The binder, a nanobody, covers a mostly helical surface of an LptE family protein from Sphingobacteriaceae, where a few hydrophobic side chains lie among charged and polar ones.

Target sequence: MKKIVYLIAFTLFAHSLSGCYSFTGTSIPLSVKTYSVQFFENRAPLVDPTLSQKFTESLKDRISRQSPLALTKGFGDVNFEGTITGYRVEPVAFSSTGETGSAEQNRLTITVQVKCTNTKDEKQSFEQSFSQFENFSKTQNLSGVFQIELNQLIIDKLTTDIYNRAFSNW

Starting nanobody: EVQLVESGGGLVQTGGSLRLSCTASGSISSFLTIGWYRQVPGTQYELVAGIIHGQPPGYEDSVKGRFTISRDNAKNTLYLQMNSLKPEDTGMYYCAGRRFGSDSRSWGQGTQVTVSS

In silico complex, binder last:
Amino acid sequence: MKKIVYLIAFTLFAHSLSGCYSFTGTSIPLSVKTYSVQFFENRAPLVDPTLSQKFTESLKDRISRQSPLALTKGFGDVNFEGTITGYRVEPVAFSSTGETGSAEQNRLTITVQVKCTNTKDEKQSFEQSFSQFENFSKTQNLSGVFQIELNQLIIDKLTTDIYNRAFSNW
Amino acid sequence: EVQLVESGGGLVQTGGSLRLSCTASGSISSFLTIGWYRQVPGTQYELVAGIIHGQPPGYEDSVKGRFTISRDNAKNTLYLQMNSLKPEDTGMYYCAGRRFGSDSRSWGQGTQVTVSS
């Protein structure tokens, strides 16, 4: 009888401890301290000399803003590398349910290939393509400050997806 | 949800100056992009000047050298200094931006700028 009581008490105590370890959001293991982001070369057909720099810096910025990880040169505990593989503008033809025609739009899509190496947990490593888009009015020229803004909006979505794939999968 | 309120529009003669202000109800530093759009009657909205996180301010070609965008994070206020105004600068000016992680722009109600000959 005493052994059964001790087992029940230990089980209840263990359940309480389990509740204390539940974390919301990105719970990065304490063993992961550094990250690195290699330069993402643009291999898409479109020549935009700033896109590689903007994407690479935006990924660094996101990791620094959302995690305790320290940026390192070389190869950190978690390393990101890859390429920009697509930069495409396409018309969007659609109808909504029960409606004809919204304003004619174009879609800008940016695609990146990412290799993430997690040296502290190989199960969190991946090699994956990420794609994101923004629609814009067919009457707007994709140039100048508008193009720069649109690129950054898509990059923000891409870096969010990459961050979540790397750090939020628990 | 962040509210944006513009002020500082008005009537001015060609060559004059105006300073637009946009006050945010929340932290203006939470915007990934924030800027000034204008709509000339009978046209689409046009991004005139923008602040993009981690980048220098950007300008539409027709306003470069005449307009200056800036912000004051402590006051949660975005500014547009408009110098050497031309009749073609006439329009409704809107403060608008997209917060980090948001799928939609927040828009102000606009302030009218009218440049007379």

All structures and outcomes here are computed predictions, and none comes from an experiment. Residues are numbered sequentially along each chain, not by an antibody scheme. Each variant makes its replacements in the best design so far.

## Variant 1: I52V

Q: Ile52, in the binder's CDR2 loop, rests against target Ile148, Glu149 and Gln152. Is I52V likely to harm binding?

A: Yes, it is predicted to be harmful. Valine packs only against Gln152, and binder Gly101 loses its backbone hydrogen bond to target Asp156. With these neighbors, the shorter side chain may fit less well.

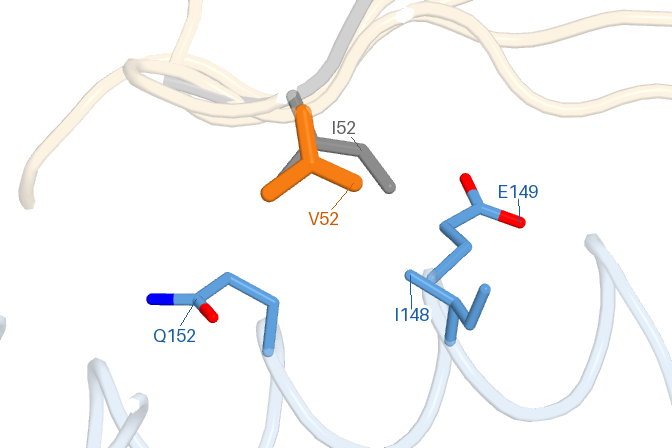
I52V beside target Ile148, Glu149 and Gln152, with the old side chain gray, the new one orange and target residues blue. Throughout, dashed lines are the polar contacts of just the one model drawn; a bond that most other predictions lack is treated as absent in the text.

## Variant 2: H53F/Q55D/F100Y

Q: In CDR2, His53 hydrogen-bonds to target Asp61, while Gln55 touches target Lys54 and hydrogen-bonds to Gln152. CDR3's Phe100 lies against target Arg65. Would H53F/Q55D/F100Y be worth keeping?

A: Yes, predicted binding improves, and all three carry forward. Phe53 covers target Ser58, Asp61 and Gln152. Asp55 forms a salt bridge with target Lys54 and touches Ile148, and Tyr100 adds a hydrogen bond to target Arg65. Broader packing and charge pairing may both help, but their shares cannot be separated.

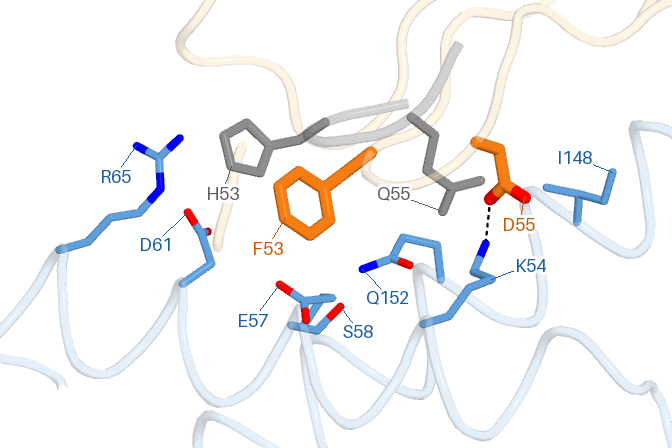
H53F and Q55D with target residues including Lys54, Ser58, Asp61 and Gln152.

## Variant 3: F53L/G58A/R98W

Q: Binder Phe53 covers target Ser58, Asp61 and Gln152, and CDR2's Gly58 grazes target Val145. CDR3's Arg98 pairs with target Glu134 and touches Leu153. Where does F53L/G58A/R98W stand against the best design so far?

A: Far behind in predicted binding. No reliable bound arrangement emerges, so contacts cannot show which replacement is responsible.

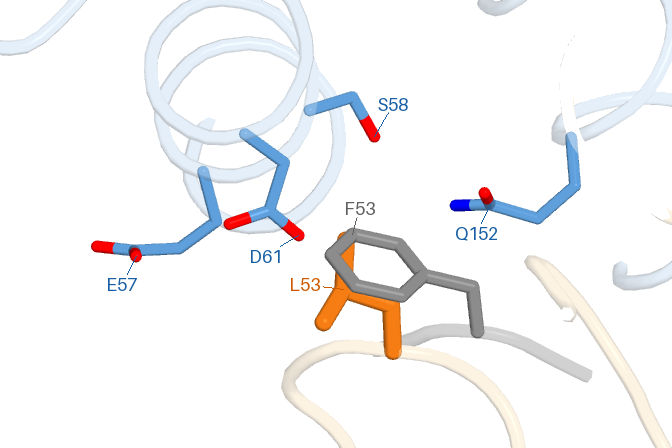
F53L beside target Glu57, Ser58, Asp61 and Gln152.

## Variant 4: S29I/D55T/G58L

Q: CDR1's Ser29 brushes target Arg65, binder Asp55 pairs with target Lys54, and binder Gly58 grazes target Val145. Is S29I/D55T/G58L likely to hurt binding?

A: Yes, the predicted loss is large. Ile29 stays peripheral, Thr55 gives up the salt bridge, and Leu58 presses against target Val145 and Ile148. The missing charge or the bulk at position 58 could be responsible.

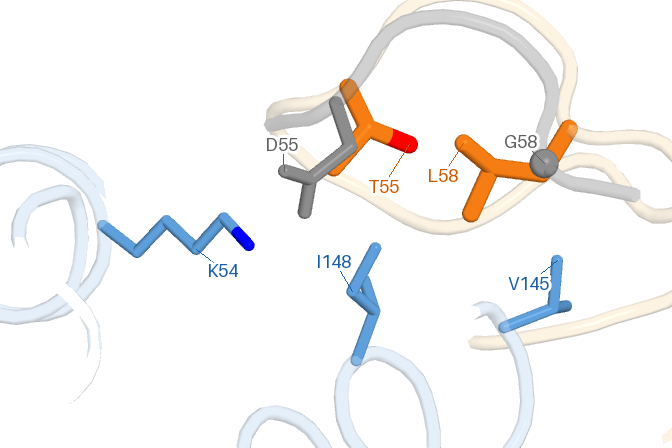
D55T and G58L with target Lys54, Val145 and Ile148.

## Variant 5: T33G/Y59F/R98Q

Q: CDR1's Thr33 hydrogen-bonds to target Glu149, CDR2's Tyr59 skims target Val145, and binder Arg98 pairs with target Glu134. Would T33G/Y59F/R98Q be worth adopting?

A: No, computed binding declines sharply, and the nanobody cannot be placed with confidence. Removing two polar interactions together is a possible cause.

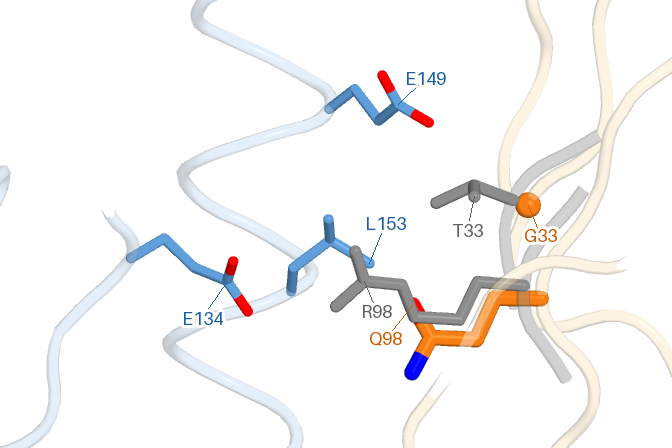
R98Q and T33G overlaid on the earlier design's pose, with target Glu134, Glu149 and Leu153.

## Variant 6: G50W/D55W/G101Y

Q: CDR2's Gly50 lightly contacts target Val145, and binder Asp55 pairs with target Lys54. CDR3's Gly101 makes a backbone hydrogen bond to target Asp156. How does G50W/D55W/G101Y compare with the best design so far?

A: It is predicted to trail badly, with no dependable model of the complex. Three large rings may be more than these sites can hold.

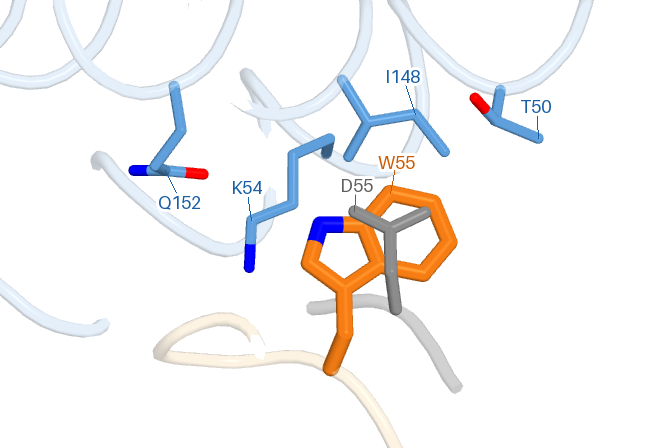
D55W near target Thr50, Lys54, Ile148 and Gln152.

## Variant 7: G50K

Q: Binder Gly50 only just reaches target Val145. Is G50K alone likely to be harmful?

A: Yes, predicted binding falls steeply, and the binding geometry becomes uncertain. Together with the tryptophan variant, this suggests little room for a large side chain here.

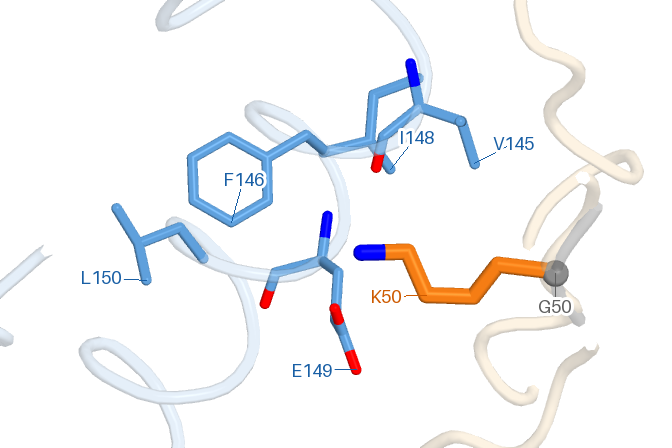
G50K overlaid on the earlier design's pose, near target Val145, Phe146, Ile148, Glu149 and Leu150.

## Variant 8: G54L

Q: CDR2's Gly54 has no consistent contact with the target. If G54L were adopted, would it be worth keeping?

A: Yes, modelled binding improves, and Leu54 is kept. It makes no lasting contact either, and binder Asp55 loses its packing against target Lys54 and Ile148, so the contacts do not explain the gain.

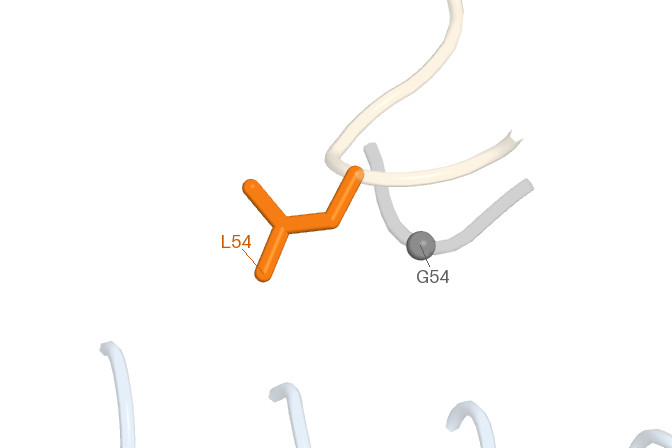
G54L, with no target residue close enough to draw.

## Variant 9: F53Y/Y59F/D103E

Q: Binder Phe53 now spans target Glu57, Ser58, Asp61 and Gln152. Binder Tyr59 skims target Val145, and CDR3's Asp103 has no regular partner. Where does F53Y/Y59F/D103E stand?

A: Behind the best design so far, by prediction. Tyr53 keeps only target Ser58 and Gln152, Phe59 stays marginal, and binder Tyr100 loses target Arg65. Glu103 pairs with target Lys157 but approaches the like-charged Glu134. Lost packing and repulsion may outweigh the new salt bridge.

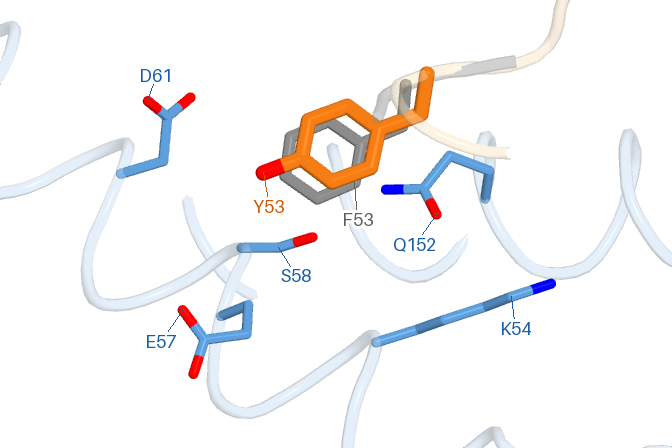
F53Y among target Lys54, Glu57, Ser58, Asp61 and Gln152.

## Variant 10: L32Y/F53Y/Y100N

Q: CDR1's Leu32 sits against target Gln152, Leu153 and Asp156. Binder Phe53 covers the patch around target Ser58, and binder Tyr100 engages target Arg65. Is L32Y/F53Y/Y100N likely to damage binding?

A: Yes, the expected damage is severe. Tyr32 hydrogen-bonds to target Asp156 but leaves Leu153, Tyr53 loses target Glu57, and Asn100 holds target Arg65 by a hydrogen bond without packing. Binder Thr33 and Gln44 also lose hydrogen bonds to target Glu149 and Thr139, respectively. New packing elsewhere apparently fails to compensate.

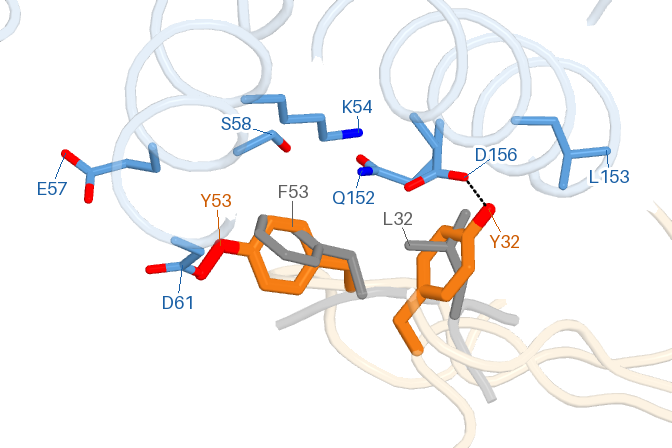
F53Y and L32Y with target residues including Glu57, Gln152, Leu153 and Asp156.

## Variant 11: Y59L

Q: Binder Tyr59 makes only glancing contact with target Val145. Would Y59L be worth keeping?

A: Not especially; predicted binding barely changes, and tyrosine stays. Leucine touches Val145 just as lightly, suggesting that this side chain contributes little.

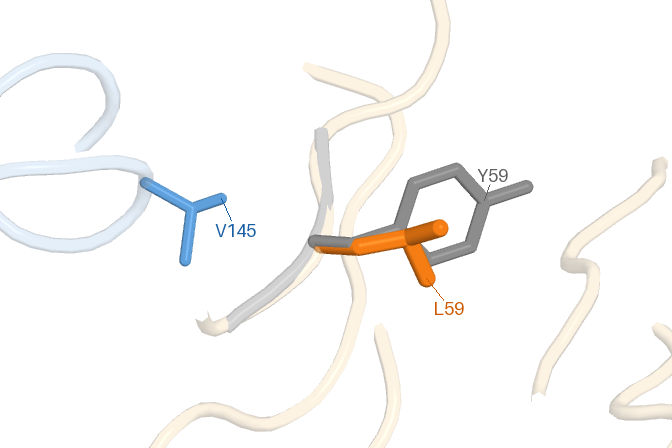
Y59L beside target Val145.

## Variant 12: L32V/T33S/I52V

Q: Binder Leu32, Thr33 and Ile52 line the target helix from Ile148 to Asp156, with the threonine hydrogen-bonded to Glu149. Where does L32V/T33S/I52V stand against the best design so far?

A: Ahead in predicted binding, so all three carry forward. Val32 hardly reaches the helix, Ser33 keeps the hydrogen bond, and Val52 retains target Ile148, Glu149 and Gln152. Binder Leu54 now meets target Glu57 and binder Asp55 regains its packing, although binder Tyr37 and Arg98 lose their respective links to target Glu149 and Glu134. Since I52V alone fares worse in the starting design, its effect seems to depend on its neighbors.

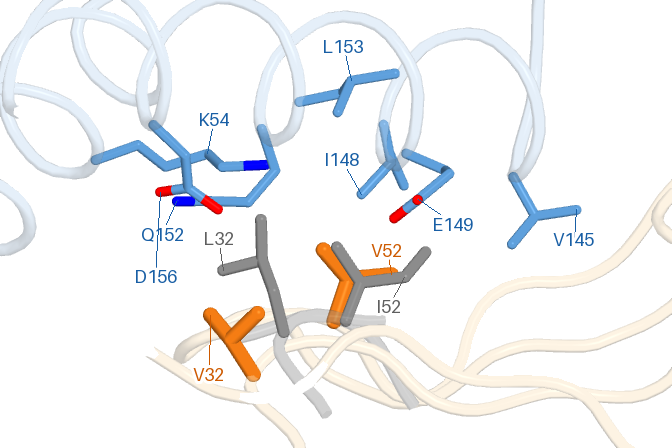
I52V and L32V with target residues including Ile148, Glu149, Gln152 and Asp156.

## Variant 13: F53H/G58A/R98Y

Q: Binder Phe53 covers the patch around target Ser58, and binder Gly58 grazes target Val145. Binder Arg98 now forms salt bridges with target Glu149 and Asp156. Is F53H/G58A/R98Y likely to be harmful?

A: Yes, computed binding is far worse. His53 loses target Glu57 and Ser58, Ala58 presses on target Val145, and Tyr98 keeps only target Leu153. Losing a positive charge beside an acidic helix plausibly contributes.

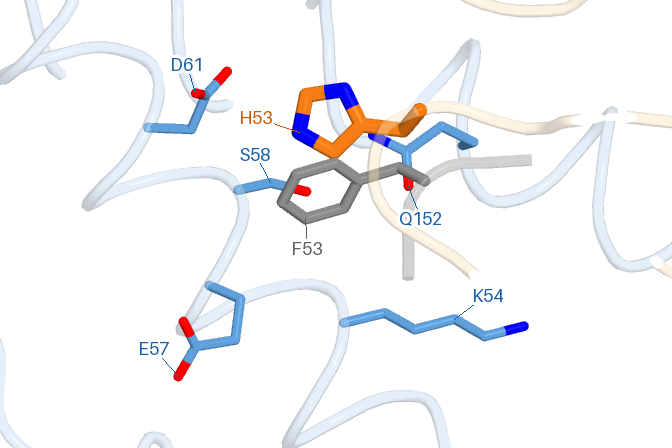
F53H beside target Lys54, Glu57, Ser58, Asp61 and Gln152.

## Variant 14: G58M/Y100H/G101Q

Q: Binder Tyr100 rests on target Asp61 and Arg65, while binder Gly58 and Gly101 brush target Val145 and Arg62, respectively. Would G58M/Y100H/G101Q be worth adopting?

A: No, predicted binding drops greatly, and no convincing complex forms in the model. Replacing the glycines may crowd the interface or reshape the loops.

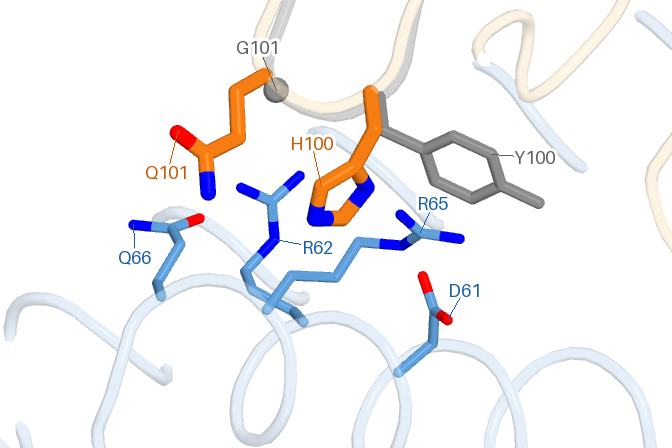
Y100H and G101Q overlaid on the earlier design's pose, with target Asp61, Arg62, Arg65 and Gln66.

## Variant 15: V32S/G58E/R105Y

Q: Binder Val32 skims target Gln152 and Asp156, binder Gly58 grazes target Val145, and CDR3's Arg105 pairs with target Glu149. How does V32S/G58E/R105Y compare with the best design so far?

A: It is predicted to fall far behind, and its placement is unresolved. Adding an acid and removing an arginine probably suits this acidic stretch poorly, though size at position 58 could also matter.

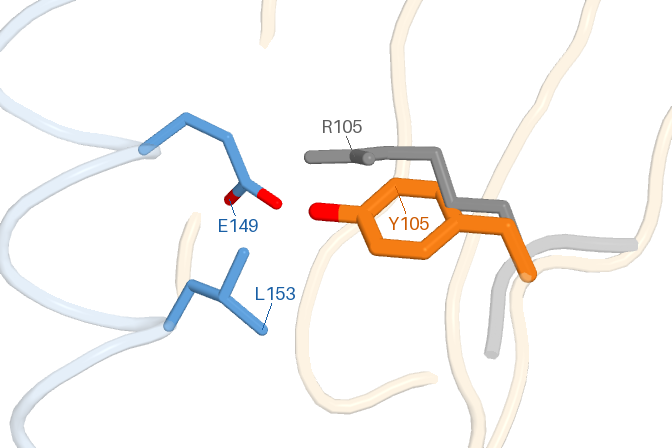
R105Y overlaid on the earlier design's pose, with target Glu149 and Leu153.

## Variant 16: G58D/Y100T/D103P

Q: Binder Gly58 borders target Val145, binder Tyr100 lies on target Asp61 and Arg65, and binder Asp103 brushes target Leu153 and Lys157. Is G58D/Y100T/D103P likely to hurt?

A: Yes, the predicted harm is large, with no trustworthy bound structure to explain it. Crowding at position 58, the lost ring and a proline-constrained CDR3 are all candidates.

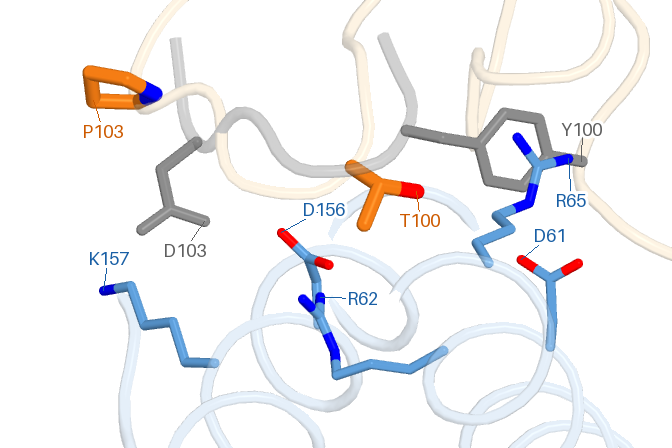
Y100T and D103P near target Asp61, Arg62, Arg65, Asp156 and Lys157.

## Variant 17: G58W

Q: Binder Gly58 has only faint contact with target Val145. Would G58W alone be worth keeping?

A: No, modelled binding declines steeply. Tryptophan packs against Val145, but the nanobody shifts. Despite some new contacts, binder Gln44 loses its hydrogen bond to target Thr139, and binder Leu47 and Asp55 lose packing against target Glu149 and Lys54, respectively. The added bulk seems to displace the binder.

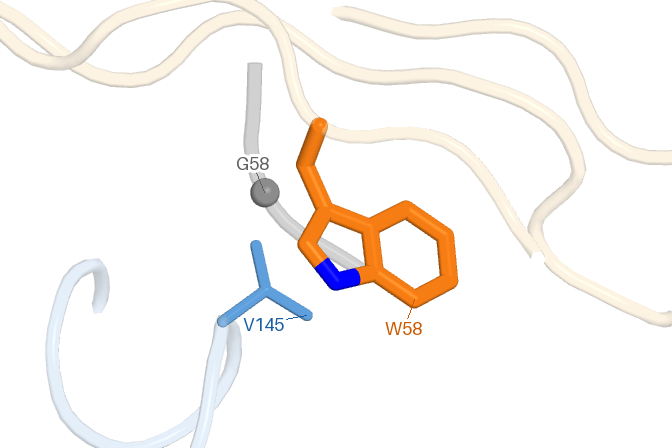
G58W beside target Val145.

## Variant 18: F53W

Q: Binder Phe53 spans target Glu57, Ser58, Asp61 and Gln152. Where does F53W stand against the best design so far?

A: Behind in predicted binding. Tryptophan loses Gln152, although binder Val32 gains packing there and binder Tyr100 reaches target Arg62. Phenylalanine's shape may bridge the two helices better.

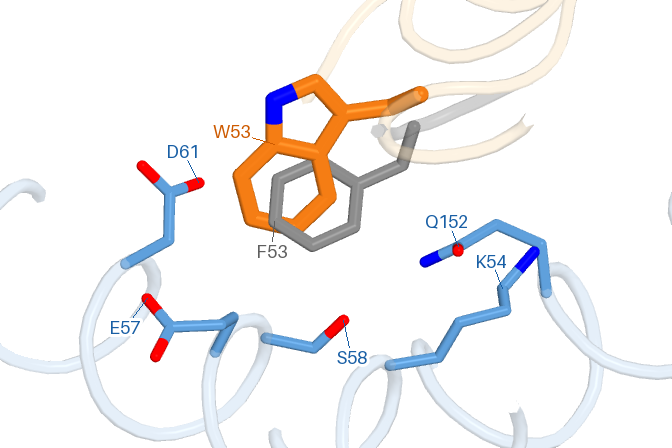
F53W among target Lys54, Glu57, Ser58, Asp61 and Gln152.

## What this target wants

The best design overall is variant 12, which carries L32V/T33S/I52V/H53F/G54L/Q55D/F100Y. It is predicted to bind far better than the start, with a confidently modelled interface.

Final sequence: EVQLVESGGGLVQTGGSLRLSCTASGSISSFVSIGWYRQVPGTQYELVAGIVFLDPPGYEDSVKGRFTISRDNAKNTLYLQMNSLKPEDTGMYYCAGRRYGSDSRSWGQGTQVTVSS

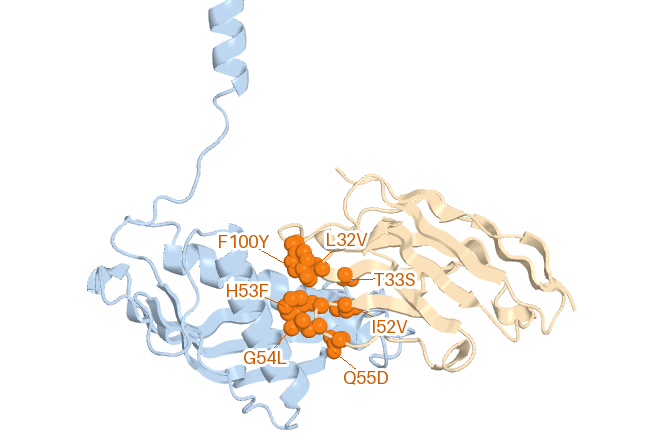
The final complex, with the target pale blue, the binder pale orange and side chains that differ from the start as orange spheres.

The predictions favor a hydrophobic CDR2 center across two target helices. Binder Val52 meets target Ile148, Glu149 and Gln152, binder Phe53 reaches from target Gln152 to Glu57, Ser58 and Asp61, and binder Leu54 touches target Glu57. From the framework, Leu47 covers target Val145 and Gln44 hydrogen-bonds to target Thr139.

Around that center, they favor complementary polar groups: an acid at binder position 55 for target Lys54, arginines at 98 and 105 for the target's acidic Glu149 and Asp156 patch, a small hydroxyl side chain at 33 for target Glu149, and tyrosine at 100 against target Asp61 and Arg65. These preferences come from combined replacements, so their individual weights are uncertain.

The predictions argue against large side chains at binder position 50, swapping out Phe53 and removing the paired charges. They also favor keeping binder Gly58: every variant replacing it fares far worse, though only tryptophan is tried alone. A glycine that hardly touches the target may still have no room to grow.